The binder, an antibody Fv, covered a surface of the mycobacterial epoxide hydrolase EphG formed by the N-terminal helix, parts of neighboring helices and two charged loops.

Target sequence: MTYSTLELAALTPAQTVTRFLEAAQNGDTDFAESVLDENLVYQNVGLPTIHGRRAALKVFEPLKRPGFGFEVQIHRTTTNGNTVMNERHDAIVLGPLRLQFWVCGVFEVSDRGTITLWRDYFDMFDMFKATLRGLIAIPLPALRPSF

Starting design: VH: EVQLVESGGGLVQPGGSLRLSCAASGFTLSKDVMNWVRQAPGKGLEWVGEIDEHNSKLTTHYAESVKGRFTISRDDSKNSLYLQMNSLKTEDTAVYYCAREKVTQRSGDDTPLPSDPWGQGTTVTVSS VL: DIVMTQTPLSLSVTPGQPASISCKSSQSVLSELGVTFLNWVLQKPGQSPQRLIYEGSRRDSGVPDRFSGSGSGTDFTLKISRVEAEDVGVYYCMQYYNGPTFGQGTKLEIK

Co-folded model of the target and the binder:
């Protein structure tokens, strides 16, 4: 399914970002590929920058396996012009392992309704604790994180 | 400031070919959705086709009445839009307009899009 | 093909009075992203067409606020709260959801 330029541009920047994260969660590859700019700059702060839509989508390819996935709970969103910021929890689901952690994201949206910047900030110690909890919860399901 | 000027119209016999041009100034033609629209004498408006580029993918679409006979193209170096019309029929007789649908990200404060003029049109007459 | 049907096809209005034009589509022009693919276009006598309303209800910049668009799905209305002499011309609704099509036009005249 291909989305028209006029349809994508009719969304506000906040709607574009929220719909993108929902598409990533729901496995809507067609929307995700339509809304990511060809020259996307994808950053996870502290790690090397990933350039381009194709390279960014490769990061998410392993999550398309059965029992794997990506979930998001957006707590708040704010905008300044075409810049969108949100506070959220992300969860990476790898079968019995659920990694749930805090994220603050900064996005830029172009005049054509495509995301040109996706920069996630997360704390490495929070990520370490999320990994430990995820691993411990495998044999102890009552500890499995949830939204 | 934004201007579209159509040219290339004229008299042609049925079965003939004609190429229309639309020169754009005041904006970059490739950033927006461009259309051809026609109006037969004494009749209403009829969409002919569109051209757009999204994420480096160029697409065209055509009305059923012209599909297979008309081709839309553009030349970004000349900031110009073209309509190649082949196998012309008497029912293709019309004034042909080029028109822009400006692509601008919708703001959260409901800012309106600028109103753009269409071109003046160029007349195509298909007659024996 | 989506058929756009306008009523009335002709309208004669006393200056200062309201006018209303209806447009019905043969199928919904609301996209799955929630965008209404409907434009209102005016062609004044001897002039090229110009867009007034996009997305069913949003005025282009510079369009007087006496013009308003409403409706959703298959039923749309263009209203002019107080008609002026400069408003004469032919009004078209146009869908651009799937293979753009125009209504037949509504000719607005001053009485």

All structures were modeled, so every effect on binding reported here is a prediction rather than a measurement. Numbering is sequential along each chain.

In the starting design, CDR-H2 contacted target Thr5, Arg112 and the stretch from Ser34 to Glu38. CDR-H3 ran along the N-terminal helix and reached target Asp111, while CDR-L1 surrounded target Glu7.

## Mutant 1

Heavy-chain Thr104Glu was paired with light-chain Pro100Arg. The threonine had grazed target Ala9 and Asp111, and the proline had made no lasting contact. The pair was computed to be favorable and became the current lead. Glutamate kept the same marginal contacts, arginine brushed target Leu6, and the light-chain Leu33 backbone gained a hydrogen bond to target Arg19. That bond may have helped, but neither substitution could be credited alone.

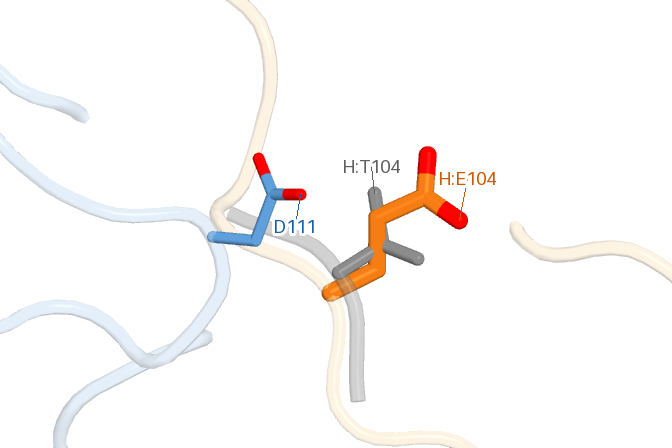
Heavy-chain Thr104Glu beside target Asp111, with the old side chain in gray, the new one in orange and the target in blue. Only one of the repeated predictions is pictured each time, with dashes for its possible hydrogen bonds; the description keeps to bonds found in a majority of the models.

## Mutant 2

Heavy-chain Glu53Lys reversed the charge of a CDR-H2 residue whose backbone hydrogen-bonded to target Arg112. It was computed to be neutral and was not carried forward. The bond persisted, probably because it did not involve the side chain.

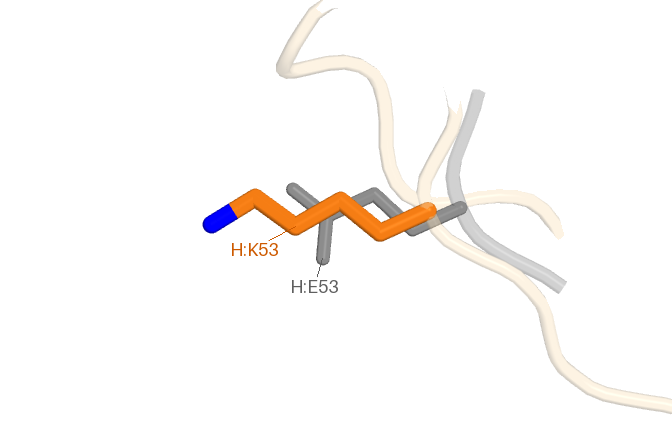
The heavy-chain Glu53Lys substitution.

## Mutant 3

Heavy-chain Asp52Thr/Lys102Phe replaced an aspartate that hydrogen-bonded to target Thr5 and formed a salt bridge with Arg112, along with a lysine that skimmed target Leu6. The combination was computed to be strongly unfavorable against the current lead. Threonine held neither partner, phenylalanine remained peripheral, and heavy-chain Glu101 lost its packing against target Leu6. Loss of the aspartate's polar contacts was the likeliest cause, although it was not tested separately.

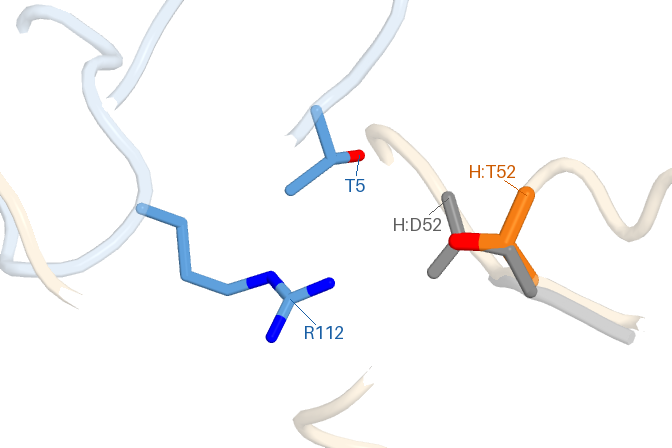
Heavy-chain Asp52Thr with target Thr5 and Arg112.

## Mutant 4

Heavy-chain Lys102Ile/Val103Trp altered adjacent CDR-H3 residues, the lysine lying at the edge of target Leu6 and the valine against target Thr5 and Arg112. The computed effect was highly unfavorable. Isoleucine made no stable contact, while tryptophan extended its packing to target Leu6 and Ala9. However, target Arg112 lost its bonds to heavy-chain Asp52 and Glu53, suggesting that the bulky ring disturbed this polar network.

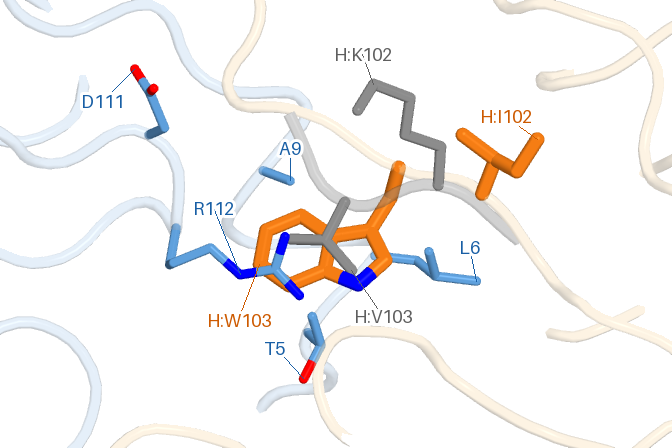
Heavy-chain Lys102Ile/Val103Trp with target Thr5, Leu6, Ala9, Asp111 and Arg112.

## Mutant 5

Heavy-chain Glu104His accompanied light-chain Ser31Asn. The glutamate had lightly touched target Ala9 and Asp111, and the serine had packed against and hydrogen-bonded to target Glu7. This mutant was computed to be unfavorable. Histidine stayed marginal and asparagine kept the hydrogen bond, but both light-chain positions 31 and 33 ceased to pack against target Glu7. The larger amide may have crowded CDR-L1, though the histidine could also have contributed.

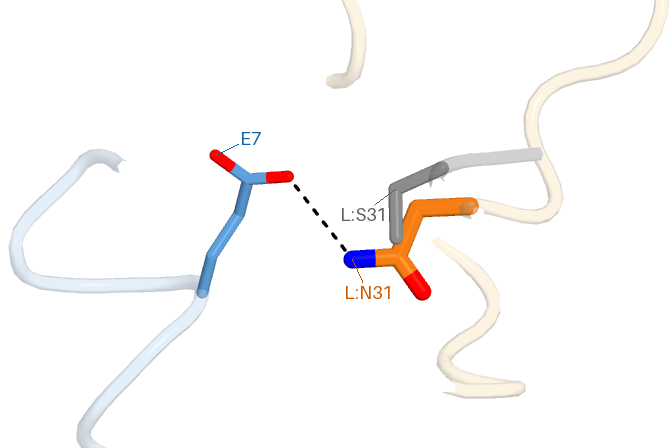
Light-chain Ser31Asn beside target Glu7.

## Mutant 6

Light-chain Leu33Pro replaced a CDR-L1 residue that rested against target Tyr3, Glu7, Leu11, Arg19 and Phe31 and made backbone hydrogen bonds to Glu7 and Arg19. Relative to the current lead, it was computed to be unfavorable. Proline retained only target Leu11, and light-chain Ser31 released target Glu7. Proline's short reach and lack of a backbone NH probably cost more than was recovered by a new salt bridge between light-chain Glu32 and target Arg19.

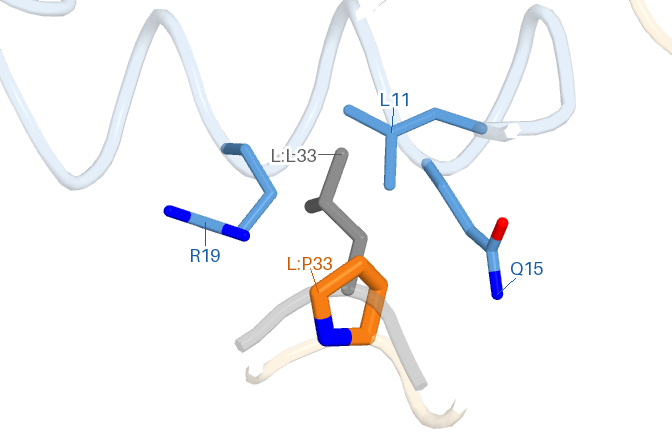
Light-chain Leu33Pro with target Leu11, Gln15 and Arg19, the old binder superimposed on the new pose.

## Mutant 7

Light-chain Leu33Lys placed a charge where the same leucine met target Tyr3, Leu11 and Phe31. A large unfavorable effect was computed. Lysine kept both aromatic contacts and formed a salt bridge with target Asp28, but lost Glu7 and Leu11, while light-chain Glu32 came close to the like-charged Asp28. This largely nonpolar patch appeared to suit leucine better.

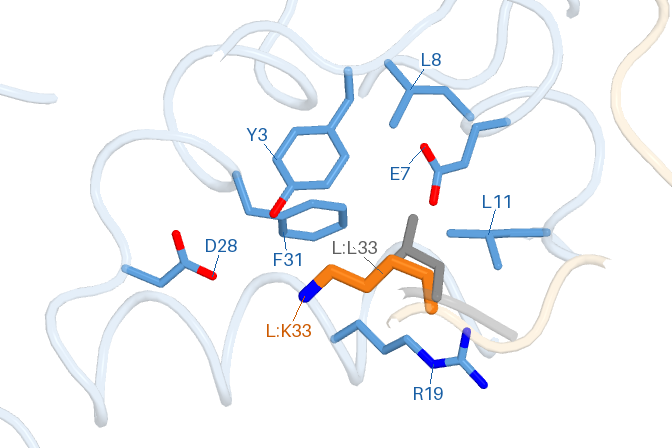
Light-chain Leu33Lys among target Tyr3, Glu7, Leu11, Arg19, Asp28 and Phe31.

## Mutant 8

Heavy-chain Asp110Gly removed a CDR-H3 side chain that had no persistent contact with the target. The computed effect was neutral, leaving the current lead in place. Glycine likewise made no contact, consistent with a position outside the interface.

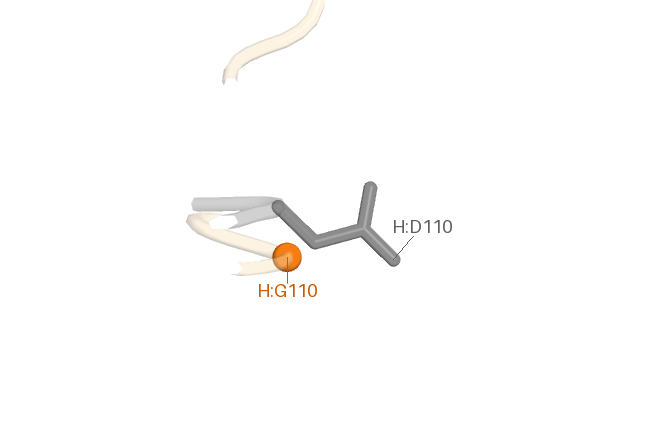
The heavy-chain Asp110Gly substitution.

## Mutant 9

Heavy-chain Gly108Asp was combined with light-chain Ser31Gly. The glycine had lacked a regular target partner, whereas the serine had bonded to and packed against target Glu7. Together they were computed to be favorable, and the mutant became the current lead. Aspartate packed against and hydrogen-bonded to target Thr79. The new glycine scarcely touched target Glu7, but the adjacent light-chain Glu32 backbone gained a hydrogen bond to it. The added CDR-H3 contact, a closer backbone fit in CDR-L1, or both could have been responsible.

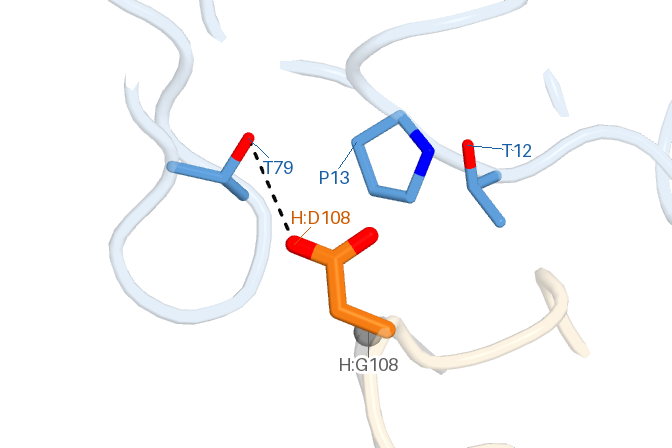
Heavy-chain Gly108Asp with target Thr12, Pro13 and Thr79.

## Mutant 10

Heavy-chain Val103Lys and light-chain Glu55Leu replaced the valine lying against target Thr5 and Arg112 and a CDR-L2 glutamate just within reach of target Ala10. The result was computed to be strongly unfavorable. Leucine packed against Ala10 and lysine hydrogen-bonded to Thr5, but the new positive charge sat near target Arg112, which lost its bonds to heavy-chain Asp52 and Glu53. Repulsion plausibly explained part of the penalty.

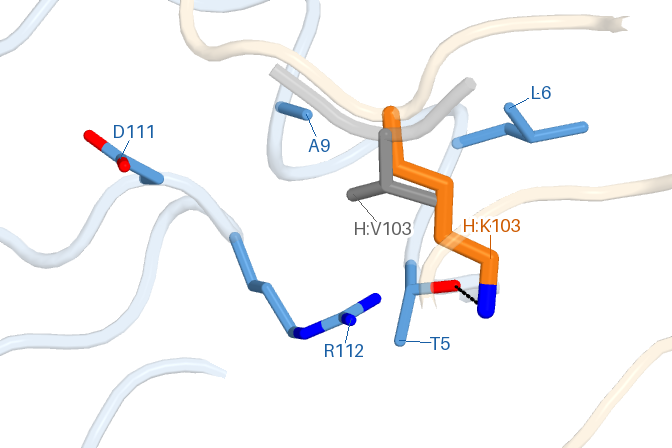
Heavy-chain Val103Lys with target Thr5, Leu6, Ala9, Asp111 and Arg112.

## Mutant 11

Heavy-chain His54Phe/Asn55His changed two CDR-H2 residues that hydrogen-bonded to the target backbone, the histidine at Ser34 and the asparagine at Leu36 and Glu38. The pair was computed to be about neutral and was not retained. Phenylalanine packed against target Thr5, Leu8 and Ser34, and the new histidine bonded to target Arg53 and the Ser34 backbone. Gains and losses apparently balanced.

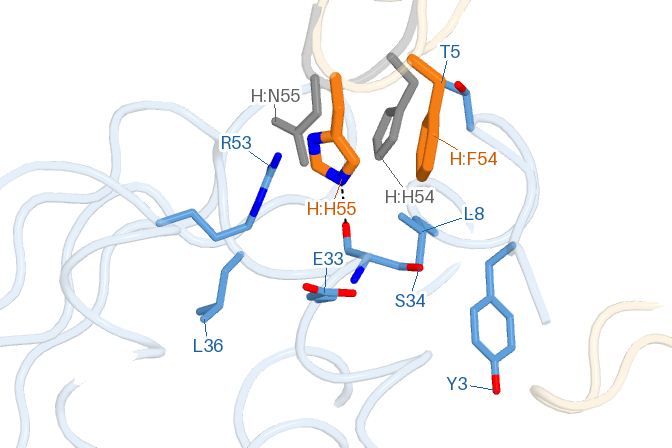
Heavy-chain His54Phe/Asn55His with target Thr5, Leu8, Ser34, Leu36 and Arg53.

## Mutant 12

Heavy-chain Val103Lys was made alone, again replacing the valine beside target Thr5 and Arg112. By itself it was computed to be unfavorable. Lysine packed only against Thr5, and target Arg112 once more lost its bonds to heavy-chain Asp52 and Glu53. That loss in all three mutants at this position suggested that the compact valine helped hold the arginine in place.

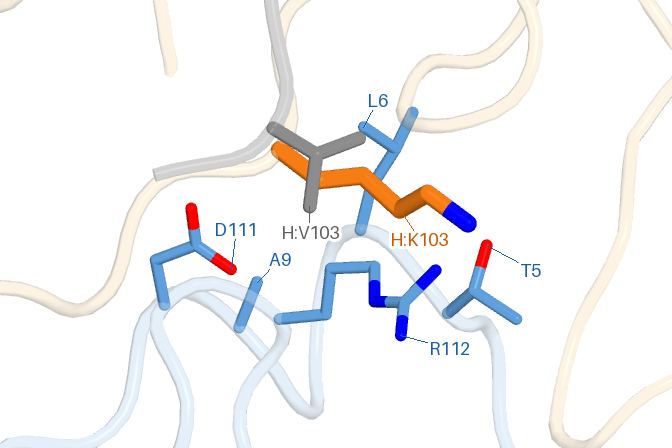
Heavy-chain Val103Lys near target Thr5, Asp111 and Arg112.

## Mutant 13

Light-chain Phe37Leu exchanged a CDR-L1 aromatic ring that lay against target Glu7 for a smaller aliphatic group. Computed to be favorable, it was carried into the current lead. Leucine preserved the packing, the light-chain Gly34 backbone gained a hydrogen bond to target Glu7, and light-chain Leu33 reached target Leu8. Heavy-chain Gln105 also gained a bond to the backbone of target Thr12. The reduced bulk probably let CDR-L1 settle more closely around the helix.

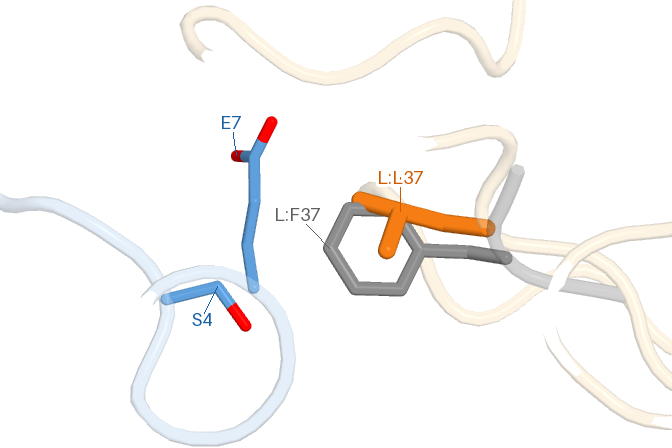
Light-chain Phe37Leu with target Ser4 and Glu7.

## Mutant 14

Heavy-chain Glu101Asn/Gln105Arg replaced a glutamate packed against target Leu6 and a glutamine hydrogen-bonded to target Thr16 and the backbones of Leu11, Thr12, Asp111 and Gly113. No appreciable change was computed, and the current lead stood. Asparagine kept the Leu6 contact. Arginine kept the backbone bond to target Asp111 and exchanged the others for bonds to the Val109 and Ser110 backbones and a salt bridge with Asp111, seemingly an even trade.

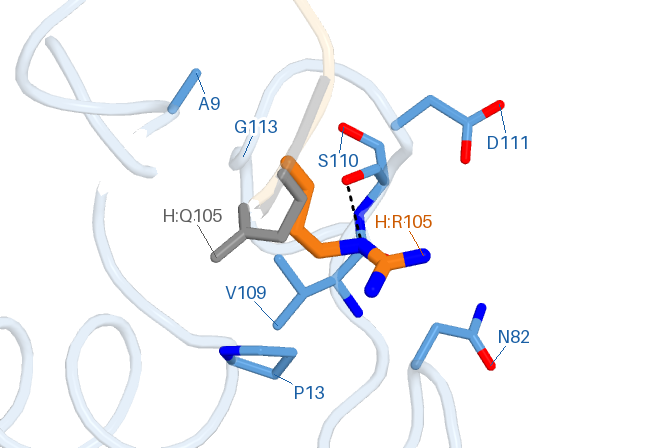
Heavy-chain Gln105Arg with target Pro13, Asn82, Val109, Ser110, Asp111 and Gly113.

## Mutant 15

Heavy-chain Arg106Lys was paired with light-chain Gly31Asp. The arginine had packed against target Ala10 and Thr12 and shared a backbone hydrogen bond with Ala9, while the glycine had grazed target Glu7. This pair was computed to be highly unfavorable. Lysine reproduced the arginine's contacts, but aspartate pressed a negative charge against target Glu7, which lost its bonds to the light-chain Glu32 and Leu33 backbones. Repulsion between the carboxylates was the more likely cause, though neither substitution was isolated.

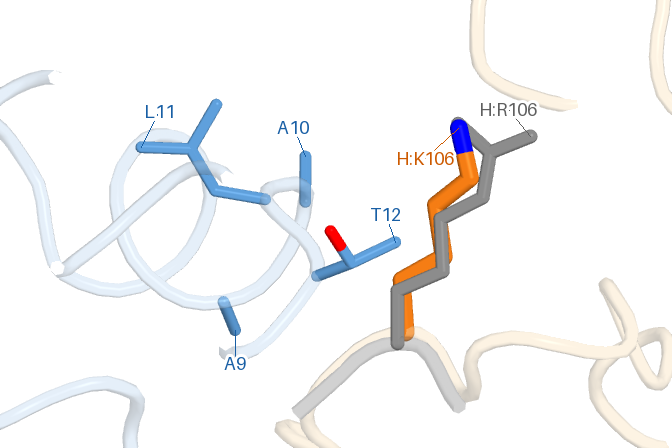
Heavy-chain Arg106Lys with target Ala9, Ala10, Leu11 and Thr12.

## Final design and target preferences

Mutant 13 was the best design overall and was computed to be far more favorable than the start. It carried heavy-chain Thr104Glu/Gly108Asp and light-chain Ser31Gly/Phe37Leu/Pro100Arg, and its interface was predicted with confidence.

Final design: VH: EVQLVESGGGLVQPGGSLRLSCAASGFTLSKDVMNWVRQAPGKGLEWVGEIDEHNSKLTTHYAESVKGRFTISRDDSKNSLYLQMNSLKTEDTAVYYCAREKVEQRSDDDTPLPSDPWGQGTTVTVSS VL: DIVMTQTPLSLSVTPGQPASISCKSSQSVLGELGVTLLNWVLQKPGQSPQRLIYEGSRRDSGVPDRFSGSGSGTDFTLKISRVEAEDVGVYYCMQYYNGRTFGQGTKLEIK

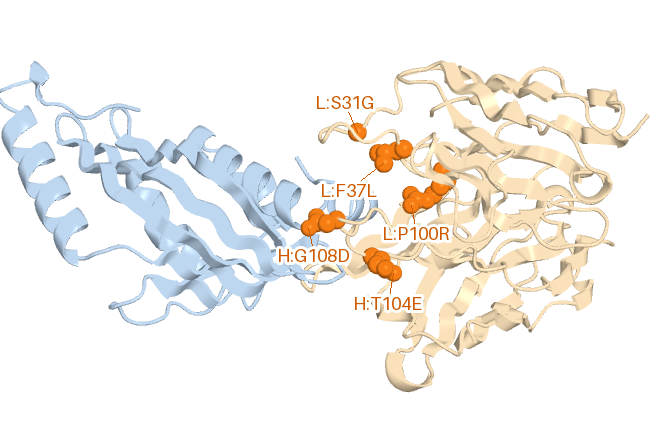
The final complex, with the target in pale blue, the binder in pale orange and side chains that differ from the start as orange spheres.

At target Thr5 and Arg112, the predictions favored an acidic residue at heavy-chain 52 and a compact nonpolar one at heavy-chain 103. Around target Glu7, they favored hydrogen bonds from the CDR-L1 backbone, with leucine over phenylalanine at light-chain 37 and leucine at light-chain 33 covering target Tyr3, Leu11 and Phe31. Glycine at light-chain 31 and an aspartate at heavy-chain 108 facing target Thr79 were favored as a pair. Heavy-chain positions 54, 55 and 105 accepted alternatives that supplied replacement contacts.

The predictions argued against bulk or positive charge at heavy-chain 103, proline or lysine at light-chain 33 and, less certainly, an acidic side chain at light-chain 31. They favored preserving the networks around target Arg112 and Glu7 over adding contacts at their expense.